The starting design was a 122-residue nanobody directed at a type II toxin-antitoxin system RelE/ParE family toxin from Coriobacteriales. All structures and binding effects described here were predicted by computer rather than measured.

Target sequence: MPAPRILPAAYEDILNIADYRIREVGPNSAETITNRLLDTSDLLEETPLIGPLHHDPALQSMGYRKLLCGHYVCIYRIVDDIPIVYRVFHESQNYTADFLWEM

Starting nanobody: EVQVVESGGGLVQPGGSLRLSCAASGFKSSNVEAIYGWYRQAPGNQHERVAIIFLDGTTRYPDSVKGRFTISRDNAKNTGYLQMNSLKSEDTAVYYCATLYVSPHRFGYLYWGQGTQVTVSS

Predicted structure:
């Protein structure tokens, strides 16, 4: 059963989310969202296709999926049967153009 | 239960140096890999991240401390470090270590220390 891989950029996203939550809400809020993301990523090991294909046609055509965790979204796809988490964004971000540019 | 404790703070004159440590304990495994981040908070201000070291060893710093602060880690000791050189009065703050312990299969848990005071004063 292939375990998910979490790319360095996704870890950086989580720490930036934690930084935002610490500044705007407090350390307990940052801890809570990190633990929820941890629980959500465990789903990818058991059910890699749990996230639907991304609604953006360019991302969808490349096989990218989204998995929601509260107001955050993990962007991932399956490569050689391995779920690979590329990024974690806030759902309100207009991240699609920036994500495609960085690829 | 995992605990994170910062140490190494103190009073130092401008231009001086301090080395902070971020010791984590309570893991069931040795050689736990972690991302370390150092934050600081001065009275009346929000927290500011001043250093981060990723799993691959990549480091990042804001312009306010770049060239003066150096983050490092020792995974065998489950300890992160922040070397602070050329200290200025505006570096006065409580410094906190945030650690994100990860595995190749999942995001890790975030642990946040109680902080260590750094005071830069002539």
């Amino acid at each position: 059963m292939p375990a998910p891989r979490i790319l360095p950029a996704a870890y950086e996203d989580i720490l930036n989310i934690a930084d935002y939550r610490i500044r705007e809400v407090g350390p307990n809020s940052a801890e809570t969202i990190t633990n929820r993301l941890l629980d959500t990523s465990d789903l990818l090991e058991e059910t890699p296709l749990i996230g639907p294909l991304h609604h953006d046609p360019a991302l969808q055509s490349m096989g990218y999926r989204k998995l929601l965790c509260g107001h955050y979204v993990c962007i991932y796809r399956i490569v050689d049967d391995i779920p690979i988490v590329y990024r974690v964004f806030h759902e309100s971000q207009n991240y699609t153009a920036d994500f495609l540019w960085e690829m | 239960e995992v605990q994170v404790v910062e140490s190494g703070g103190g009073l130092v004159q401008p231009g001086g140096s301090l080395r902070l440590s971020c010791a984590a304990s309570g893991f069931k495994s040795s050689n736990v890999e972690a991302i370390y981040g150092w934050y600081r908070q001065a009275p009346g201000n929000q927290h500011e991240r001043v250093a981060i070291i990723f799993l691959d060893g990549t480091t990042r710093y804001p312009d306010s401390v770049k060239g003066r602060f150096t983050i490092s880690r020792d995974n065998a000791k489950n300890t992160g470090y922040l070397q602070m050189n050329s200290l200025k009065s505006e570096d006065t703050a409580v410094y906190y270590c945030a650690t994100l312990y990860v595995s190749p299969h999942r995001f890790g848990y975030l642990y946040w220390g109680q902080g260590t005071q750094v005071t830069v004063s002539s």

Residues are numbered sequentially along each chain, without an antibody numbering scheme. The nanobody lay across a mostly helical face of the toxin. Its framework met target Asn16, Asp19, Ile22, Arg23 and Pro27, while its CDR1 and CDR2 loops covered target Tyr11, Glu12 and Leu15. CDR3 also reached Tyr11 and ran along the target from Ala30 to Asp42.

## Candidate 1: I35V+F107M

Binder Ile35 rested on target Tyr11, and binder Phe107 nestled among target Ile6, Tyr11, Ile14, Leu37 and Ser41. The predicted effect of I35V+F107M on binding was neutral, so the starting design stayed. Val35 only grazed target Leu15, while Met107 lay against target Asp42 and made a backbone hydrogen bond to it, perhaps offsetting the lost packing.

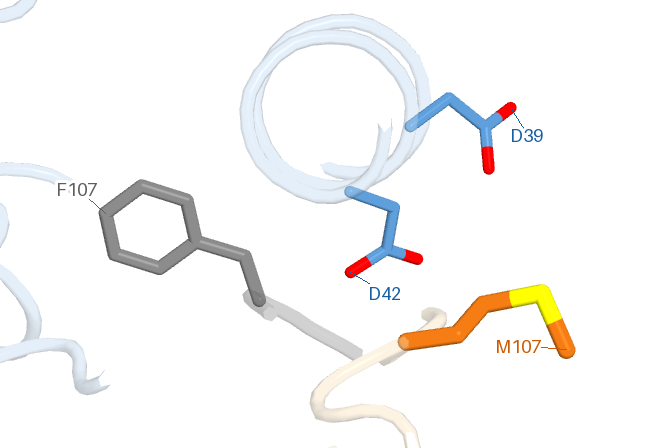
F107M near target Asp39 and Asp42, with the old binder laid onto the new pose, the old side chain gray, the new one orange and target residues blue. Each close-up shows one of several predicted models, with close polar atoms joined by dashes; the text counts only contacts that most of the models share.

## Candidate 2: R60G

In CDR2, Arg60 formed a salt bridge with target Glu12. I'd call R60G neutral for predicted binding, and it was not kept. The variant could not be placed reliably, so its contacts offered no explanation.

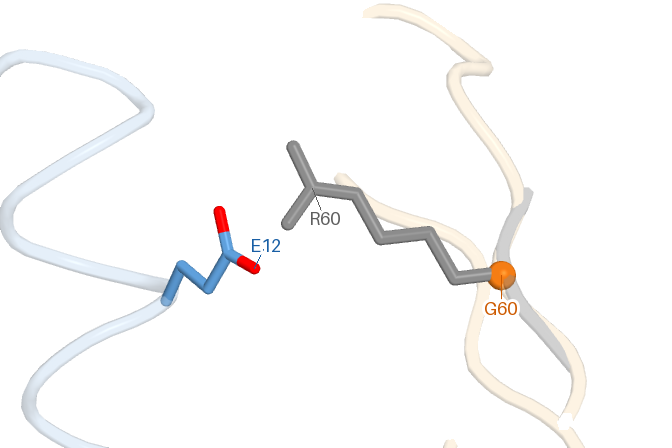
R60G beside target Glu12, with the variant laid onto the earlier pose.

## Candidate 3: R106P+F107D

Binder Arg106 touched target Leu38 and paired with Asp42, while binder Phe107 occupied its largely nonpolar patch. The R106P+F107D variant was predicted to bind about as tightly as the starting design, which remained in place. Neither new residue held a lasting contact with the target, leaving this tolerance unexplained.

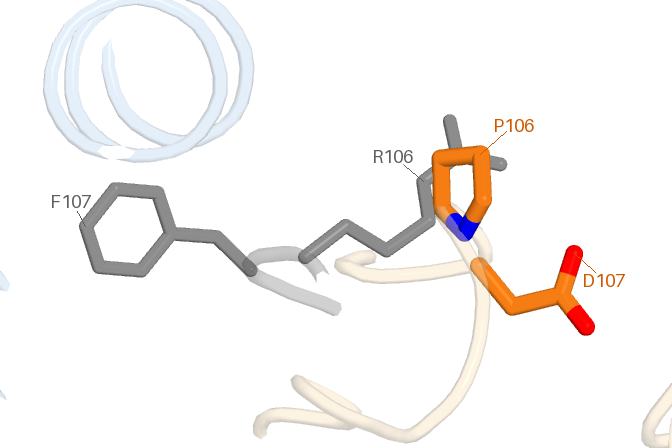
R106P+F107D, with the old binder laid onto the new pose and no target residue close enough to draw.

## Candidate 4: I35M+F107M

Binder Ile35 and Phe107, which both touched target Tyr11, became methionines. The binder bearing I35M+F107M was expected to engage the target about as tightly as the starting design, and was set aside. Met35 touched target Tyr11 and Leu15, and Met107 reached Ile6, Tyr11, Leu38 and Asp42. These flexible side chains plausibly traded one set of contacts for a comparable one.

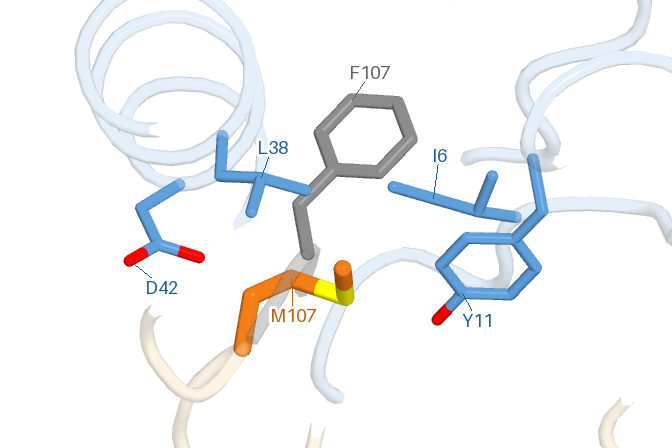
F107M among target Ile6, Tyr11, Leu38 and Asp42, with the old binder laid onto the new pose.

## Candidate 5: V102I+F107R

Binder Val102 leaned on target Tyr11, as did binder Phe107. The computed effect of V102I+F107R on affinity was beneficial, making this the best design so far. Ile102 kept the Tyr11 contact, while Arg107 merely brushed target Asp42. A larger aliphatic group on the ring or a positive charge near an acidic surface may have helped, but neither replacement was tested alone.

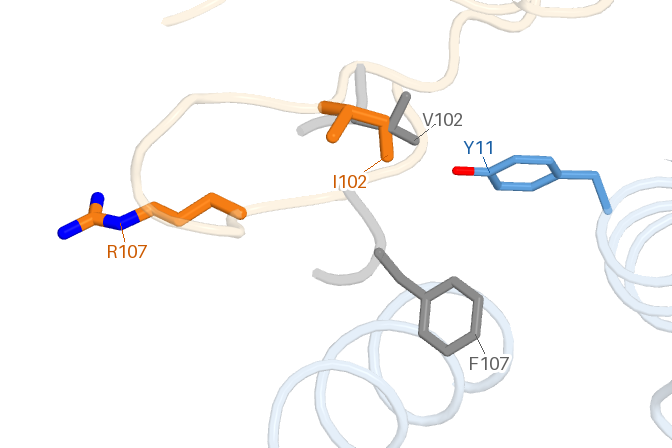
V102I+F107R with target Tyr11, the old binder laid onto the new pose.

## Candidate 6: Y111N

Binder Tyr111 had no persistent contact with the target. With Y111N, predicted binding stayed put, and the replacement was dropped. Asn111 hydrogen-bonded to the backbone of target Pro27, and binder Arg107 gained contacts with target Pro4, Ile6 and Tyr11. Binder Tyr39 and Leu110 lost contacts, however, so gains and losses may have cancelled.

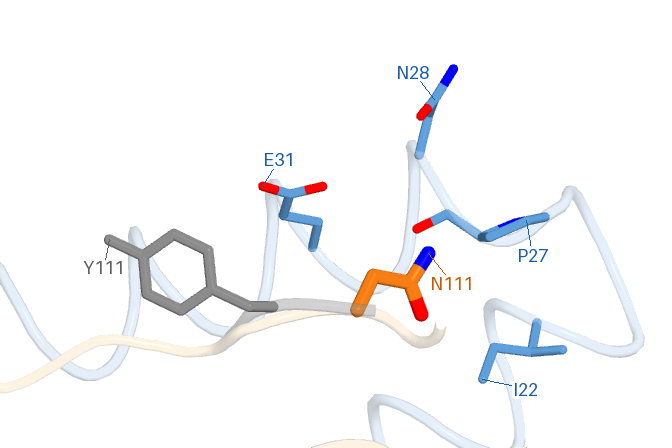
Y111N with target Ile22, Pro27, Asn28 and Glu31.

## Candidate 7: D56I+Y109K

Binder Asp56 skimmed target Pro8, while binder Tyr109 lay on target Asn35 and hydrogen-bonded to Asp39. The modelled effect of D56I+Y109K on binding was negative, so candidate 5 stood. Lysine might seem a natural partner for Asp39, but no dependable pose emerged, and the loss could not be assigned to either replacement.

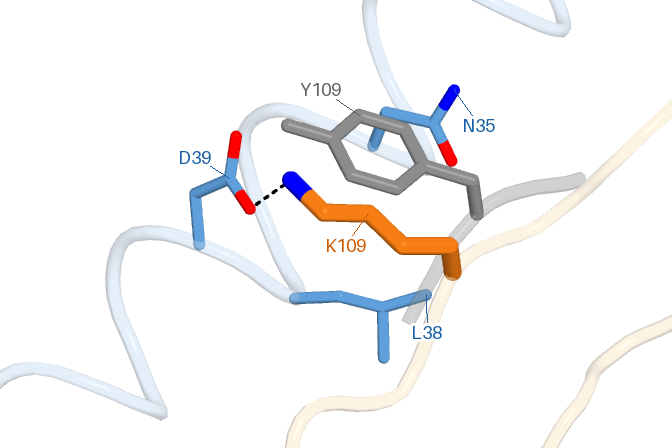
Y109K with target Asn35, Leu38 and Asp39.

## Candidate 8: D56F+R107K

Binder Asp56 and Arg107 made only glancing contact with target Pro8 and Asp42, respectively. I'd call D56F+R107K a predicted loser against the best design so far. Phe56 found no stable partner, and although Lys107 formed a salt bridge with target Asp39, binder Leu100, Tyr109 and Leu110 each lost a packing contact. The new bridge may not have repaid a less well seated CDR3.

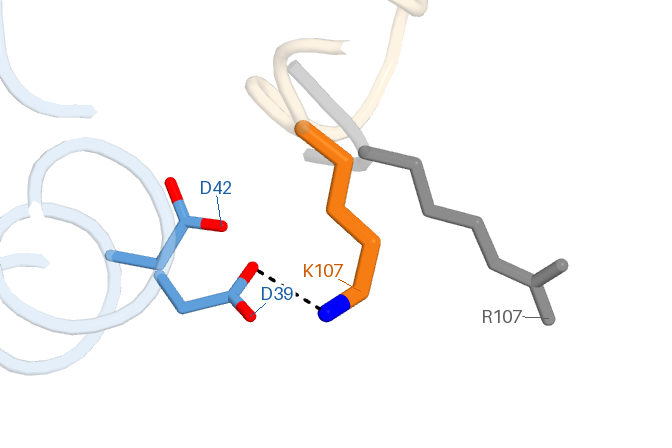
R107K with target Asp39 and Asp42.

## Candidate 9: Y109G

This replacement removed the side chain of binder Tyr109, a residue touching target Asn35 and Asp39. The Y109G variant was computed to bind about as tightly as candidate 5, which stayed. Gly109 made only faint contact with target Asn35 and Leu38, suggesting that the tyrosine had contributed little overall despite its hydrogen bond.

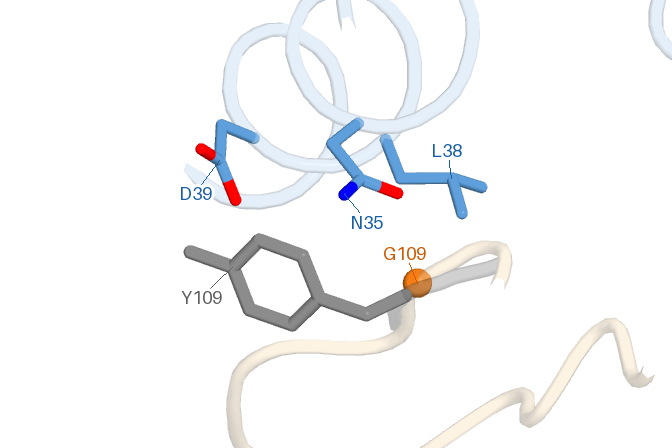
Y109G with target Asn35, Leu38 and Asp39.

## Candidate 10: R106I+G108I

Binder Arg106 now rested on target Pro4, and binder Gly108 lightly touched target Asn35 and Leu38. The binder bearing R106I+G108I was predicted to engage the target less tightly than the best design so far. Two beta-branched residues could have restricted the loop's shape, but without a trustworthy pose that remained a guess.

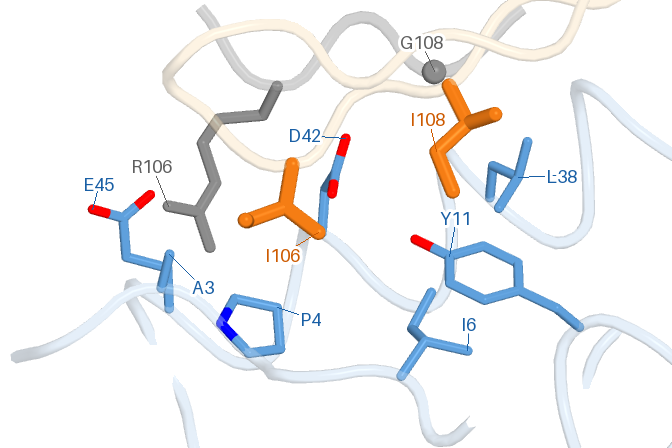
R106I+G108I laid onto the earlier pose, near target residues including Pro4, Ile6, Tyr11, Leu38 and Asp42.

## Candidate 11: L110F

Binder Leu110 lay against target Glu31 and Thr34, with a backbone hydrogen bond to Asn35. The predicted effect of L110F on affinity was strongly beneficial, and it was carried forward. Phe110 preserved those contacts and also reached target Leu15 and Ala18, so its ring probably filled nonpolar space that leucine could not. Binder Arg107 also gained contacts with target Pro4, Ile6 and Tyr11, so some benefit may have come from reseating the loop.

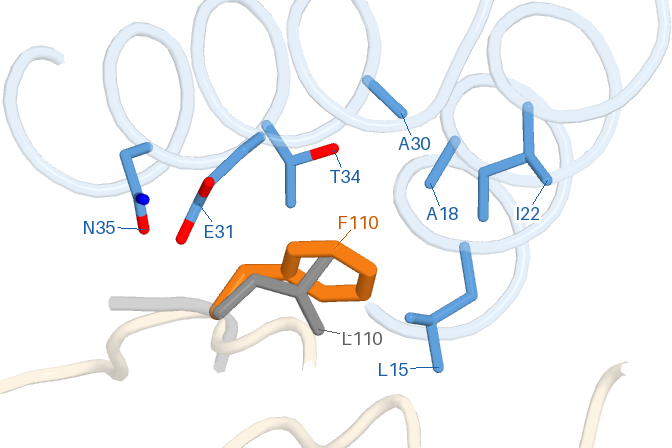
L110F among target Leu15, Ala18, Ile22, Ala30, Glu31, Thr34 and Asn35.

## Candidate 12: R107A+G108F

Binder Arg107 now contacted target Pro4, Ile6 and Tyr11 and formed a salt bridge with Asp42, while binder Gly108 grazed target Leu38. With R107A+G108F, predicted binding went down sharply, and candidate 11 stood. Ala107 kept only a backbone hydrogen bond to Asp42. Phe108 met target Ile6 and Leu38, but binder Ile35 and Leu100 came off target Leu15. The lost arginine, the added bulk or both could have been responsible.

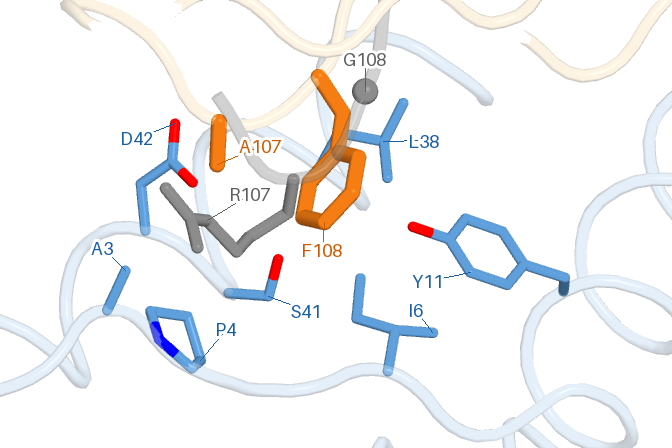
R107A+G108F near target residues including Pro4, Ile6, Tyr11, Leu38 and Asp42.

## Candidate 13: G108A+Y109R

Binder Gly108 and Tyr109 both brushed target Leu38, and Tyr109 also skimmed Asn35. The expected effect of G108A+Y109R on binding was positive, and both replacements were kept. Ala108 fitted against target Tyr11 and Leu38, while Arg109 lay on Asn35 and formed a salt bridge with Asp39. Together, a small methyl group and a complementary charge apparently outweighed some packing lost by binder Leu100 and Arg107.

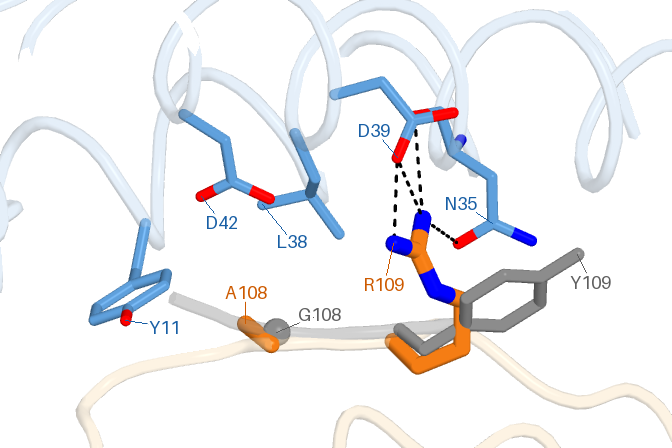
G108A+Y109R with target Tyr11, Asn35, Leu38, Asp39 and Asp42.

## Candidate 14: L55I+A108W

Binder Leu55 touched target Tyr11, and binder Ala108 touched both Tyr11 and Leu38. I'd call L55I+A108W a heavy loser for predicted binding relative to candidate 13. Trp108 added target Ile6 to its contacts, but Ile55 scarcely reached Tyr11, binder Ile102 left that ring, and binder Arg107 lost its bridge to target Asp42. The bulky indole may have displaced its neighbours, though L55I could have shared the blame.

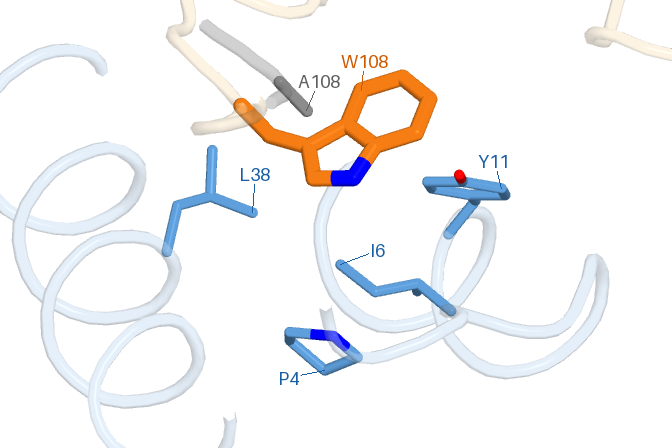
A108W with target Pro4, Ile6, Tyr11 and Leu38.

## Candidate 15: R109T

Binder Arg109 rested on target Asn35 and paired with Asp39. The R109T variant was predicted to bind far less tightly than the best design so far. Thr109 only grazed target Glu31, binder Arg107 lost a bridge to target Glu45, and binder Ala108 left target Tyr11. Arginine probably both matched the local charge and steadied the loop. Removing tyrosine here had been neutral in candidate 9, so the position's importance seemed to depend on its occupant and neighbours.

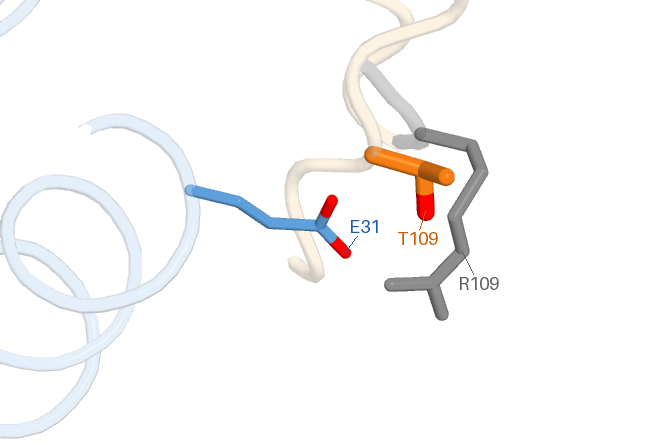
R109T beside target Glu31, with the old binder laid onto the new pose.

## Candidate 16: F54Y

In CDR2, Phe54 lay against target Glu12. The binder bearing F54Y was modelled to engage the target about as tightly as candidate 13, and was not adopted. Tyr54 made the same contact, so the extra hydroxyl apparently added little.

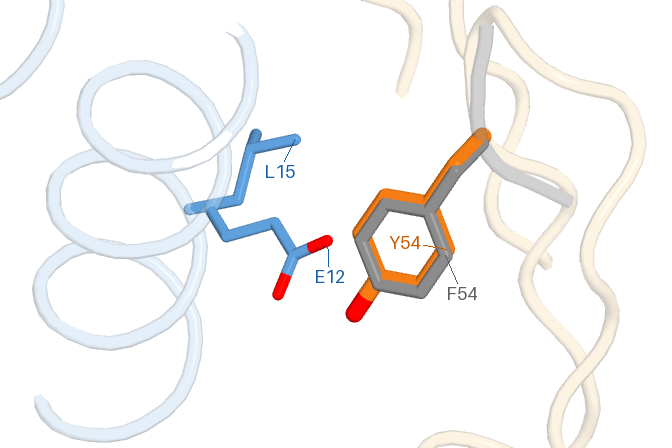
F54Y with target Glu12 and Leu15.

## Candidate 17: I35T+L100K

Binder Ile35 touched target Leu15, and binder Leu100 touched both Tyr11 and Leu15. With I35T+L100K, computed binding fell steeply, and the pair was discarded. No reliable pose was found. Burying a hydroxyl and a charge against this nonpolar patch would probably be costly, though their effects were not separated.

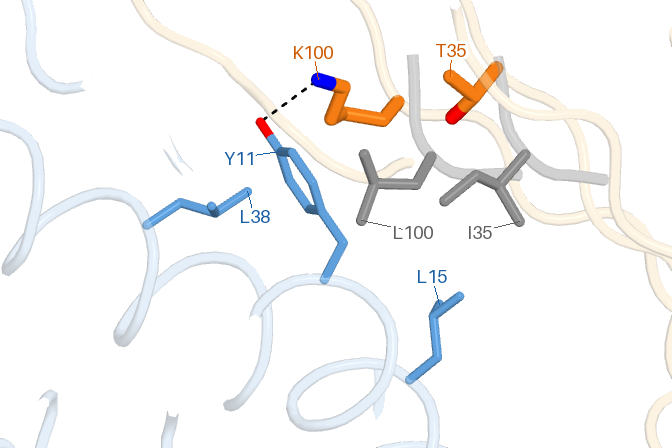
I35T+L100K with target Tyr11, Leu15 and Leu38.

## The final design and what the predictions favored

Candidate 13 was the overall best, carrying V102I+F107R+G108A+Y109R+L110F, all in CDR3. It was predicted to bind far better than the starting design, with a confidently modelled interface.

Final nanobody: EVQVVESGGGLVQPGGSLRLSCAASGFKSSNVEAIYGWYRQAPGNQHERVAIIFLDGTTRYPDSVKGRFTISRDNAKNTGYLQMNSLKSEDTAVYYCATLYISPHRRARFYWGQGTQVTVSS

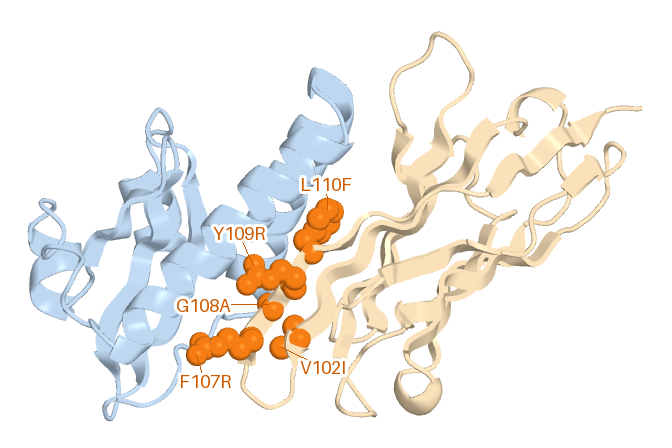
The whole final complex, with the target pale blue, the binder pale orange and side chains that differ from the start as orange spheres.

The predictions favored nonpolar cover over target Tyr11 and Leu15, supplied by binder Ile35, Leu55, Leu100 and Ile102. The clearest single gain came from an aromatic ring at binder position 110, reaching target Leu15 and Ala18. Framework Tyr39, His47 and Trp112 covered the area around target Ile22, but were never varied.

Beside that packing, the predictions favored arginines facing the target's acidic residues: binder Arg109 at Asp39, and binder Arg107 at Asp42 and Glu45. Only Arg109 was supported by a replacement made alone. Not every salt bridge appeared necessary, since the starting design tolerated losing Arg60.

At binder position 108 they favored a small side chain, as every candidate with isoleucine, phenylalanine or tryptophan there fared worse. They also disfavored hydrophobic replacements of binder Asp56 and polar or charged residues at binder positions 35 and 100. These three cautions all rested on paired replacements, so they were less certain than the case for keeping Arg109 and Phe110.